Side-chain swaps in a nanobody against a bacterial LSM domain protein

The target is a bacterial LSM domain protein: MSKQLWNYLRSRVQVVTSDGKVIKGFVTDFIDEMDNDEQDEITILIDNPSPDEPTEISLFESEIISIKAIS

The starting nanobody, numbered sequentially rather than by an antibody scheme: EVQLVESGGGLVQPGGSLRLSCAASGFTVSNTDIGWFRQAPGQEREFVALILSDDGSTDYSDSAKGRFTISRDNAKNTVYLQMNSLKPEDTGVYFCAAADLDDDTVSYYTYSYWGQGTQVTVSS

Computed backbone of the complex, before any changes:
């Protein structure tokens, strides 16, 4: 079932990934599955990353268990 | 001091049920995202289930959906994993883990606190 990820573009979100991580950040980009030949995909600018963490992450729809907008 | 103590693991036949407990101290479980993970020998830890602090909503891995239920008992400061219709591939050490939510600007790439684990073995 599609999560309609395009709705979250330019929103601050909380995401639970398929490996159980909880990510808070700002969705900076959305790529339609037809454009990348894979799946709908978002890029999240991660809130306040630690020095050992990436500053952004790209997630395919299948890697997302849940996503919701937050303040 | 934050502690998480898992219990309830054991040996069970395929199709059986177990209820795991994660007793927490040093923090309030209703204020914290709590997850269950499992690890088979030679494998990386894999996500099983999560209960979110904000609204108590739950999320499950594909392998857990429909068979496992995560819940919490705030009076006992304990999180449970009810495991039904167990299969041999569910065998592993089960860990509960807590995220640190005190800083709402920090990404939660991993969980900050982990228990020692409880062994679940599903075999005839």
């Amino acid at each position: 079932m599609s999560k309609q990820l395009w709705n979250y573009l330019r929103s601050r979100v909380q995401v639970v990934t398929s490996d159980g991580k909880v990510i808070k950040g700002f969705v900076t980009d959305f790529i339609d599955e037809m454009d990348n030949d894979e799946q709908d995909e978002i890029t999240i600018l991660i809130d306040n990353p630690s020095p050992d963490e990436p500053t952004e992450i790209s997630l395919f729809e299948s890697e997302i268990i849940s996503i919701k907008a937050i303040s | 001091e934050v502690q998480l103590v898992e219990s309830g693991g054991g040996l069970v036949q395929p199709g059986g049920s177990l209820r795991l407990s994660c007793a927490a101290s040093g923090f309030t479980v209703s204020n914290t995202d709590i997850g269950w993970f499992r690890q088979a020998p030679g494998q990386e830890r894999e996500f099983v289930a999560l209960i979110l602090s904000d609204d108590g909503s739950t999320d499950y891995s594909d392998s857990a959906k429909g068979r496992f239920t995560i819940s919490r008992d705030n009076a006992k400061n304990t999180v449970y994993l009810q495991m039904n219709s167990l299969k041999p591939e569910d065998t592993g050490v089960y860990f509960c883990a807590a995220a640190d939510l005190d800083d709402d600007t920090v990404s939660y790439y991993t969980y900050s606190y982990w228990g020692q684990g409880t062994q679940v073995t599903v075999s005839s």

Nothing was measured in the laboratory; all structures and effects on binding are computed predictions.

1. The first variant put phenylalanine in place of Leu52, a CDR2 residue that only grazed the target's Gln14 and Lys68. For binding, the swap was predicted to be beneficial. The ring packed against target Gln14, Val16 and Val22, probably covering this partly nonpolar strand surface better than leucine, and binder Tyr108 gained contact with target Ile57. This became the current lead.

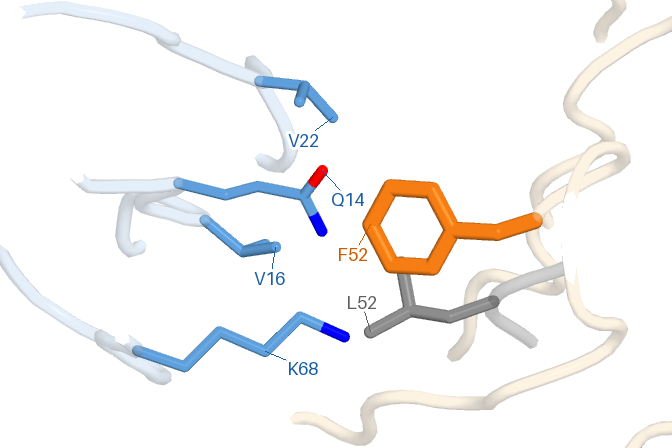
Phenylalanine (orange) in place of Leu52 (gray), with target Gln14, Val16, Val22 and Lys68 (blue). Dashes in these pictures mark polar contacts in a single prediction; the text goes by what most predictions agree on, which may be fewer bonds.

2. Glycine went in place of both Ser107 and Tyr111 in CDR3. The serine had hydrogen-bonded to the target backbone at Lys24 and Asp47, and the tyrosine at Gly20. The expected effect on affinity was severely detrimental. No reliable pose emerged; lost side-chain contacts and a floppier loop may both have contributed.

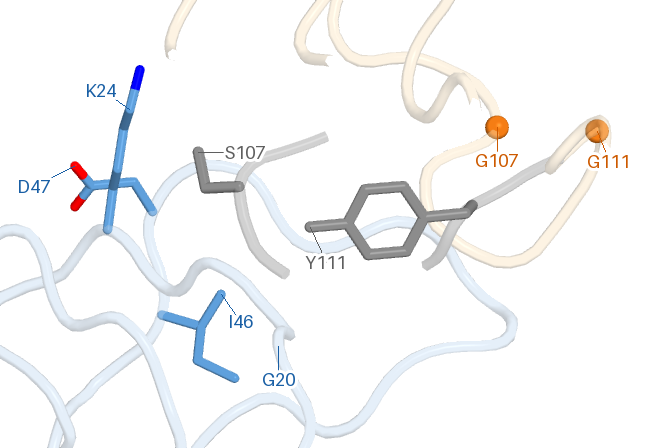
Glycines in place of Ser107 and Tyr111, overlaid on the earlier pose, with target Gly20, Lys24 and Asp47.

3. CDR3 received proline in place of Leu101, serine in place of Val106 and valine in place of Tyr109. Leu101 had no stable contact, Val106 brushed target Asn48 and Glu53, and Tyr109 rested on target Val22. The complex was predicted to form more readily, and all three swaps were kept. Val109 both packed against Val22 and paired with its backbone, while Ser106 brushed Glu53. That pairing may have outweighed the costs: binder Asp103 now lay near the like-charged Glu53, binder Asp55 lost a salt bridge to target Lys68, and binder Tyr108 left target Ile57. No single swap could be credited.

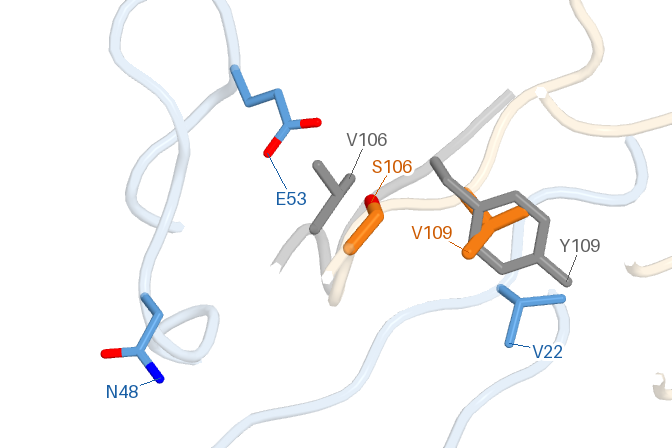
Valine in place of Tyr109 and serine in place of Val106, with target Val22, Asn48 and Glu53.

4. CDR2 took tyrosine in place of Phe52, which covered target Gln14, Val16 and Val22, and arginine in place of Asp59, which touched Val16 and hydrogen-bonded to target Ser66. With these introduced, predicted affinity fell steeply. The binder could not be placed with confidence. A buried hydroxyl or an oversized arginine could have been responsible.

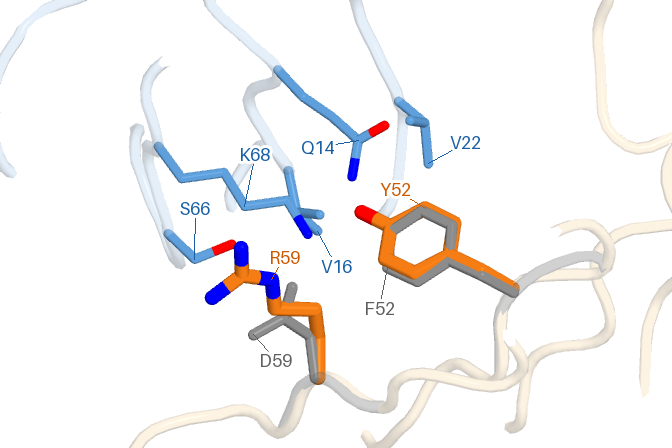
Tyrosine in place of Phe52 and arginine in place of Asp59, overlaid on the earlier pose, with target Gln14, Val16, Val22 and Ser66.

5. Histidine went in place of Asp33, a CDR1 residue in faint contact with target Val22. The prediction was a better binder, and it became the current lead. His33 settled against Val22, plausibly because a largely neutral ring suits a nonpolar neighbour better than a carboxylate does.

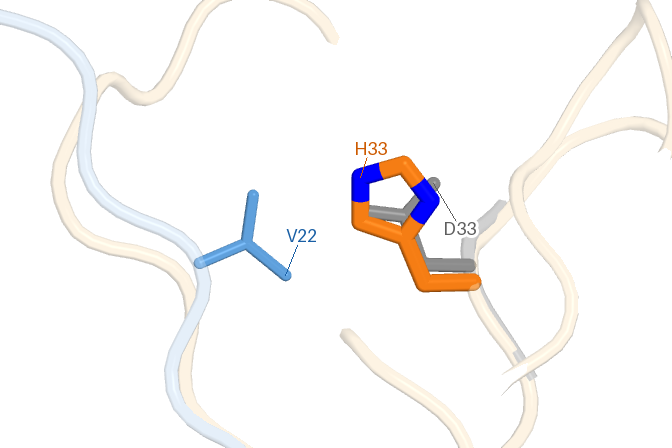
Histidine in place of Asp33, with target Val22.

6. This variant had valine in place of Thr32 in CDR1 and proline in place of Ser53 in CDR2, neither a steady contact. The pair was computed to benefit binding and joined the current lead. The new residues made no lasting contact either, so contacts did not explain the gain.

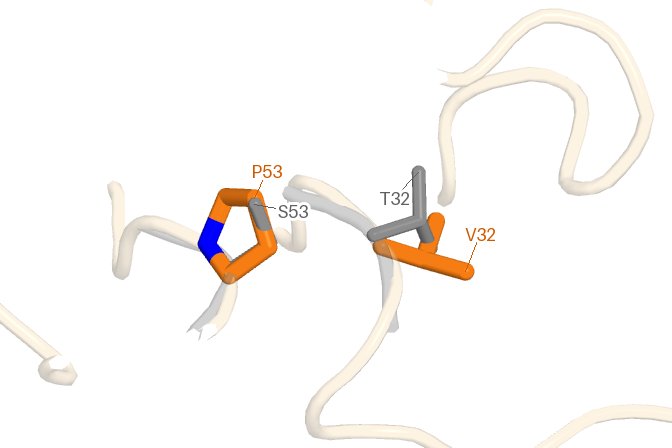
Valine in place of Thr32 and proline in place of Ser53, with no target residue close enough to draw.

7. Glycine was tried in place of Asp54 in CDR2, which had no stable target partner in the current lead. No effect on affinity was expected from the result. Glycine found no partner either and was not kept.

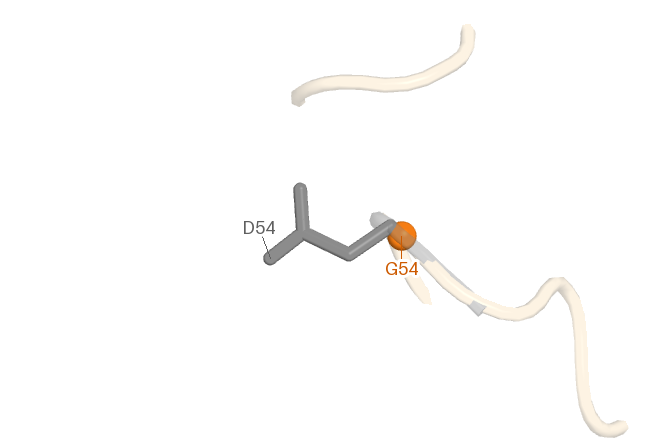
Glycine in place of Asp54, with no target residue nearby.

8. Threonine went in place of His33, tyrosine in place of Asp59 and tryptophan in place of Tyr108. On the target, His33 had touched Val22; Asp59 had met Val16, Ile65 and Ser66; and Tyr108, in CDR3, had nestled among Lys21, Ile23, Ile46, Glu53 and Pro54. The modelled complex formed far less readily. Trp108 added target Ile57, but Thr33 lost Val22, Tyr59 touched Ser66 without the hydrogen bond, and binder Leu50 moved from target Val16 to Gly20. The extra bulk apparently could not offset these losses.

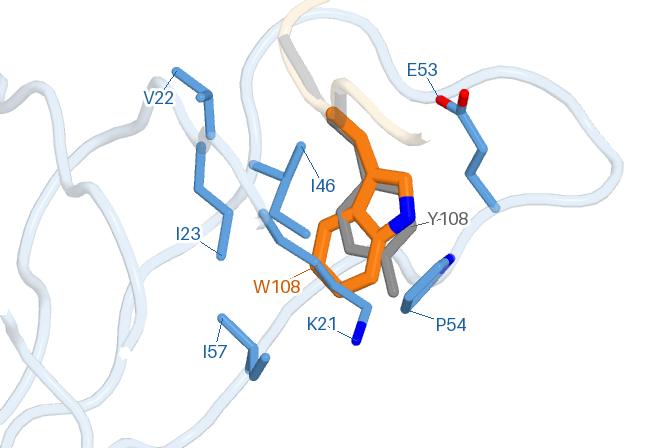
Tryptophan in place of Tyr108, with target Lys21, Ile23, Ile46, Glu53, Pro54 and Ile57.

9. The swaps were tyrosine in place of Leu50, glutamine in place of Phe52 and histidine in place of Ser106. Both CDR2 residues had rested on target Val16, and Ser106 by now hydrogen-bonded to target Glu53. Computed affinity dropped sharply, with no dependable pose. Crowding, added polarity over Val16 or loss of the serine's bond might each have mattered.

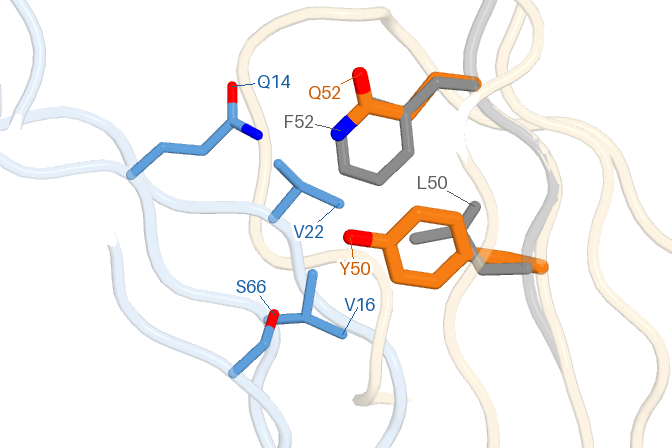
Glutamine in place of Phe52 and tyrosine in place of Leu50, overlaid on the earlier pose, with target Gln14, Val16, Val22 and Ser66.

10. Aspartate went in place of Tyr108, whose ring lay among target Lys21, Ile23, Ile46, Glu53 and Pro54. The prediction was a much worse binder. Asp108 made only glancing contacts, and packing was lost between binder His33 and target Val22 and between binder Ser107 and target Lys24. A short, charged side chain presumably could not fill this largely nonpolar site.

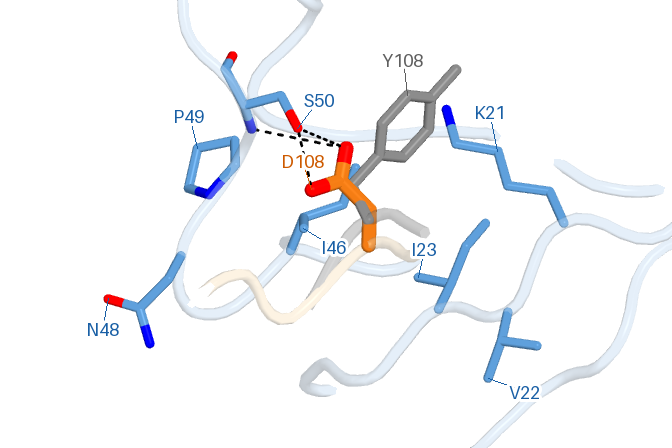
Aspartate in place of Tyr108, with target Lys21, Val22, Ile23, Ile46, Asn48 and Ser50.

11. Serine went in place of Ala99, a CDR3 residue without steady target contact. For binding, the swap was predicted to be neutral. The added hydroxyl engaged nothing on the target, and alanine stayed.

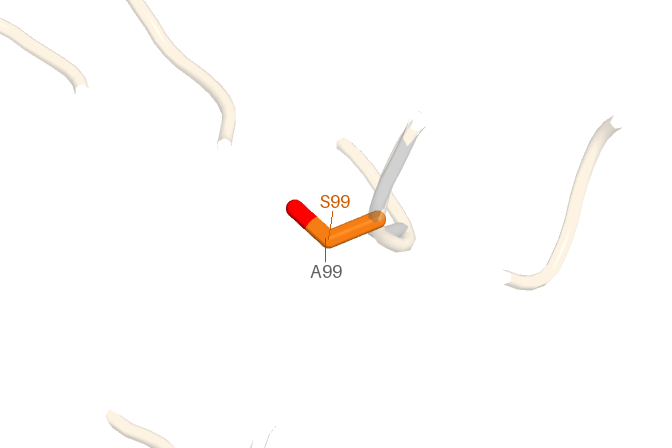
Serine in place of Ala99, with no target residue in range.

12. Arginine went in place of Ser107, which paired backbones with target Lys24 and also hydrogen-bonded to the backbone of target Asp47. The expected effect on affinity was detrimental. Arg107 kept the pairing and reached target Asn48 but lost the Asp47 bond, suggesting that the small hydroxyl was worth more than extra packing.

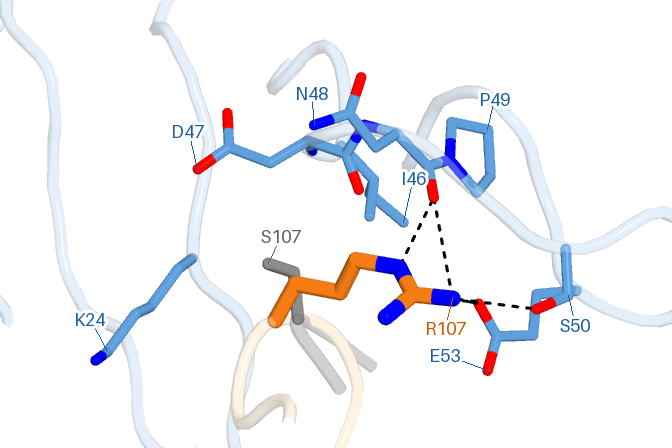
Arginine in place of Ser107, with target Lys24, Asp47 and Asn48.

13. Asparagine went in place of Phe52, the ring over target Gln14, Val16 and Val22. Upon this swap, the complex was predicted to form less readily. Asn52 merely skimmed Gln14, while binder Phe47 lost target Ser18 and binder Asp59 lost target Ile65. Like leucine, asparagine probably lacked the breadth to cover the two valines.

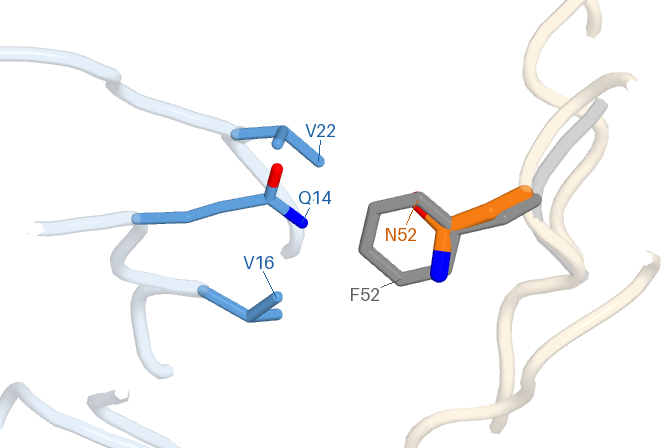
Asparagine in place of Phe52, with target Gln14, Val16 and Val22.

14. Threonine went in place of Ser106, the hydrogen-bond partner of target Glu53. With it introduced, modelled affinity fell greatly. Thr106 held no steady contact, the pose shifted, and binder Phe47 and Asp59 again lost target Ser18 and Ile65, respectively. Branching near the backbone may fit poorly here, although the earlier valine had been accommodated in a different loop sequence.

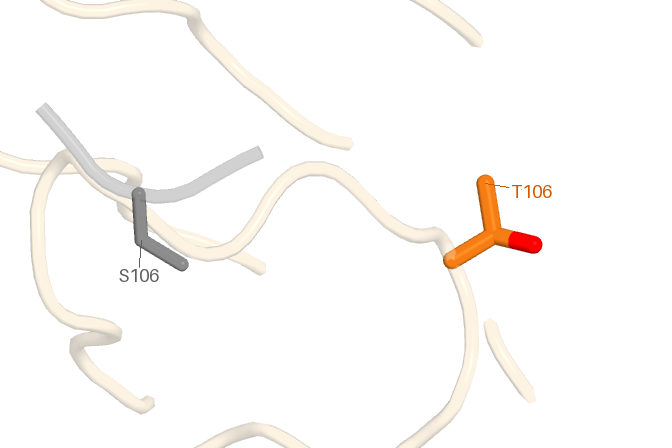
Threonine in place of Ser106, with the old binder laid onto the new pose and no target residue nearby.

15. This variant combined glycine in place of Asp54, serine in place of Ala99 and, also in CDR3, alanine in place of Ser112. None had steadily touched the target. The change was predicted to be neutral and was not kept. The replacements likewise stayed out of the interface.

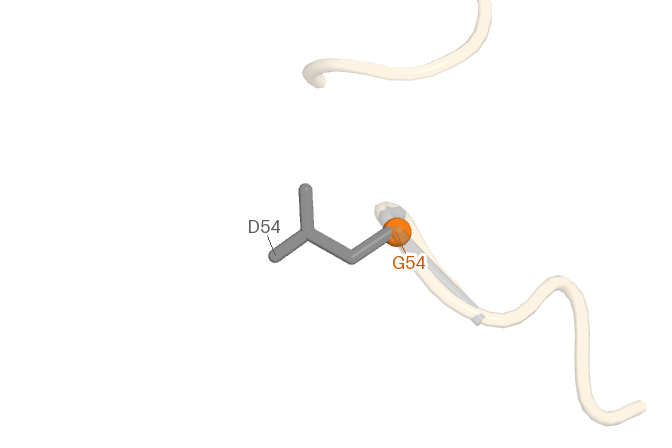
Glycine in place of Asp54, with no target residue close enough to show.

16. CDR3 took histidine in place of Asp103, asparagine in place of Ser106 and lysine in place of Ser107. Asp103 had sat near target Glu53, and the serines had bonded to Glu53 and the target's Asp47 backbone, respectively. The combination was computed to be detrimental to binding. The like-charge pairing disappeared and Lys107 bonded to the backbone of target Asn48, but losing both serine bonds probably cost more.

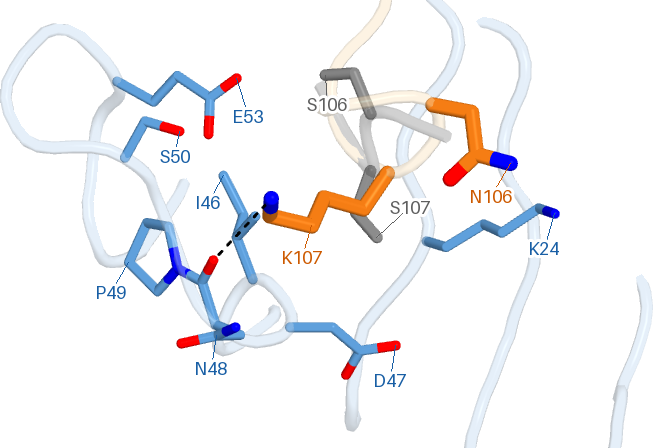
Lysine in place of Ser107 and asparagine in place of Ser106, with target Lys24, Asp47, Asn48 and Glu53.

17. Glycine went in place of Asp103, threonine in place of Tyr108 and tryptophan in place of Tyr111. The old residues had, in turn, neighboured target Glu53, filled the site around target Ile23 and lain against target Gly20. The predicted effect on affinity was strongly detrimental. Thr108 scarcely reached its site, Trp111 kept the Gly20 hydrogen bond without the packing, and binder Phe47 lost target Ser18. Removing the Tyr108 ring was a likely contributor, as in variant 10.

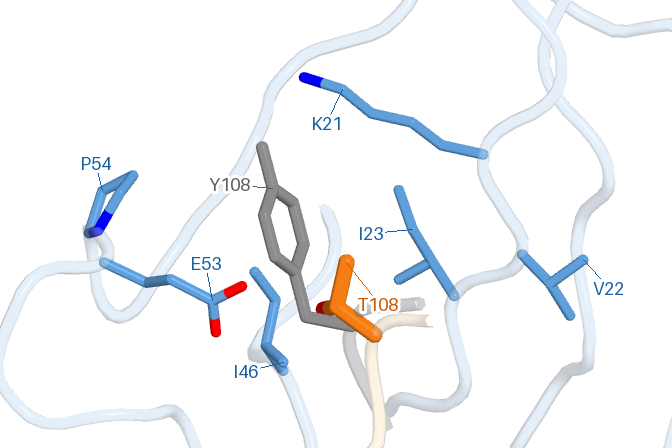
Threonine in place of Tyr108, with target Lys21, Val22, Ile23, Ile46, Glu53 and Pro54.

18. Phenylalanine went in place of Ser107, the partner of target Lys24 and Asp47. The modelled complex formed less readily. Like arginine and lysine, Phe107 kept the Lys24 backbone pairing and touched target Asn48 but gave up the Asp47 bond, again pointing to the missing hydroxyl.

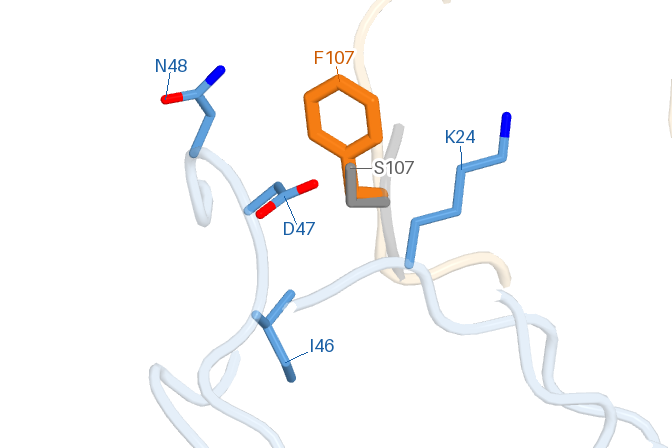
Phenylalanine in place of Ser107, with target Lys24, Ile46, Asp47 and Asn48.

The best design overall was variant 6, carrying Val32, His33, Phe52, Pro53, Pro101, Ser106 and Val109. It was predicted to bind far better than the start, with a confidently modelled interface.

Its sequence: EVQLVESGGGLVQPGGSLRLSCAASGFTVSNVHIGWFRQAPGQEREFVALIFPDDGSTDYSDSAKGRFTISRDNAKNTVYLQMNSLKPEDTGVYFCAAADPDDDTSSYVTYSYWGQGTQVTVSS

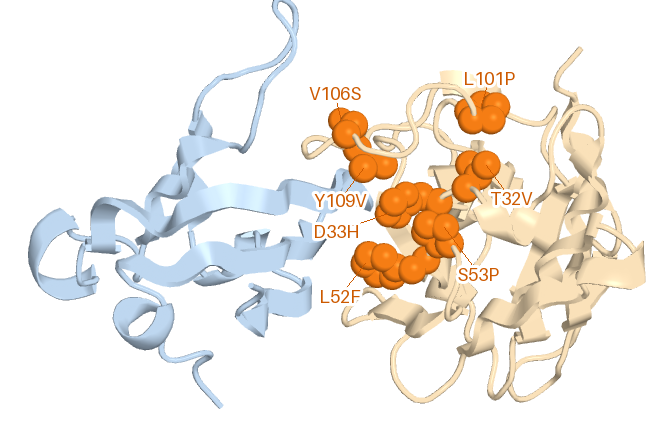
The final complex, with the target pale blue, the binder pale orange and side chains that differ from the start as orange spheres.

The predictions favored a binder whose CDR3 ran along a target strand, with Ser107, Val109 and Tyr111 hydrogen-bonding to the target backbone at Lys24, Val22 and Gly20. They favored small serines at binder positions 106 and 107, bonding to target Glu53 and Asp47, and tyrosine at 108 against target Ile23, Ile46 and Pro54. Around target Val16 and Val22, they preferred the binder's Phe52 and His33 rings. Binder Leu50, Asp59 and framework Phe47 completed the interface, though none was varied alone.

The predictions argued against small polar residues at binder positions 52 and 108, bulky ones at 107, and even threonine at 106. The swaps tried at 54, 99 and 112 made little difference, and added packing generally did not appear to repay a lost hydrogen bond.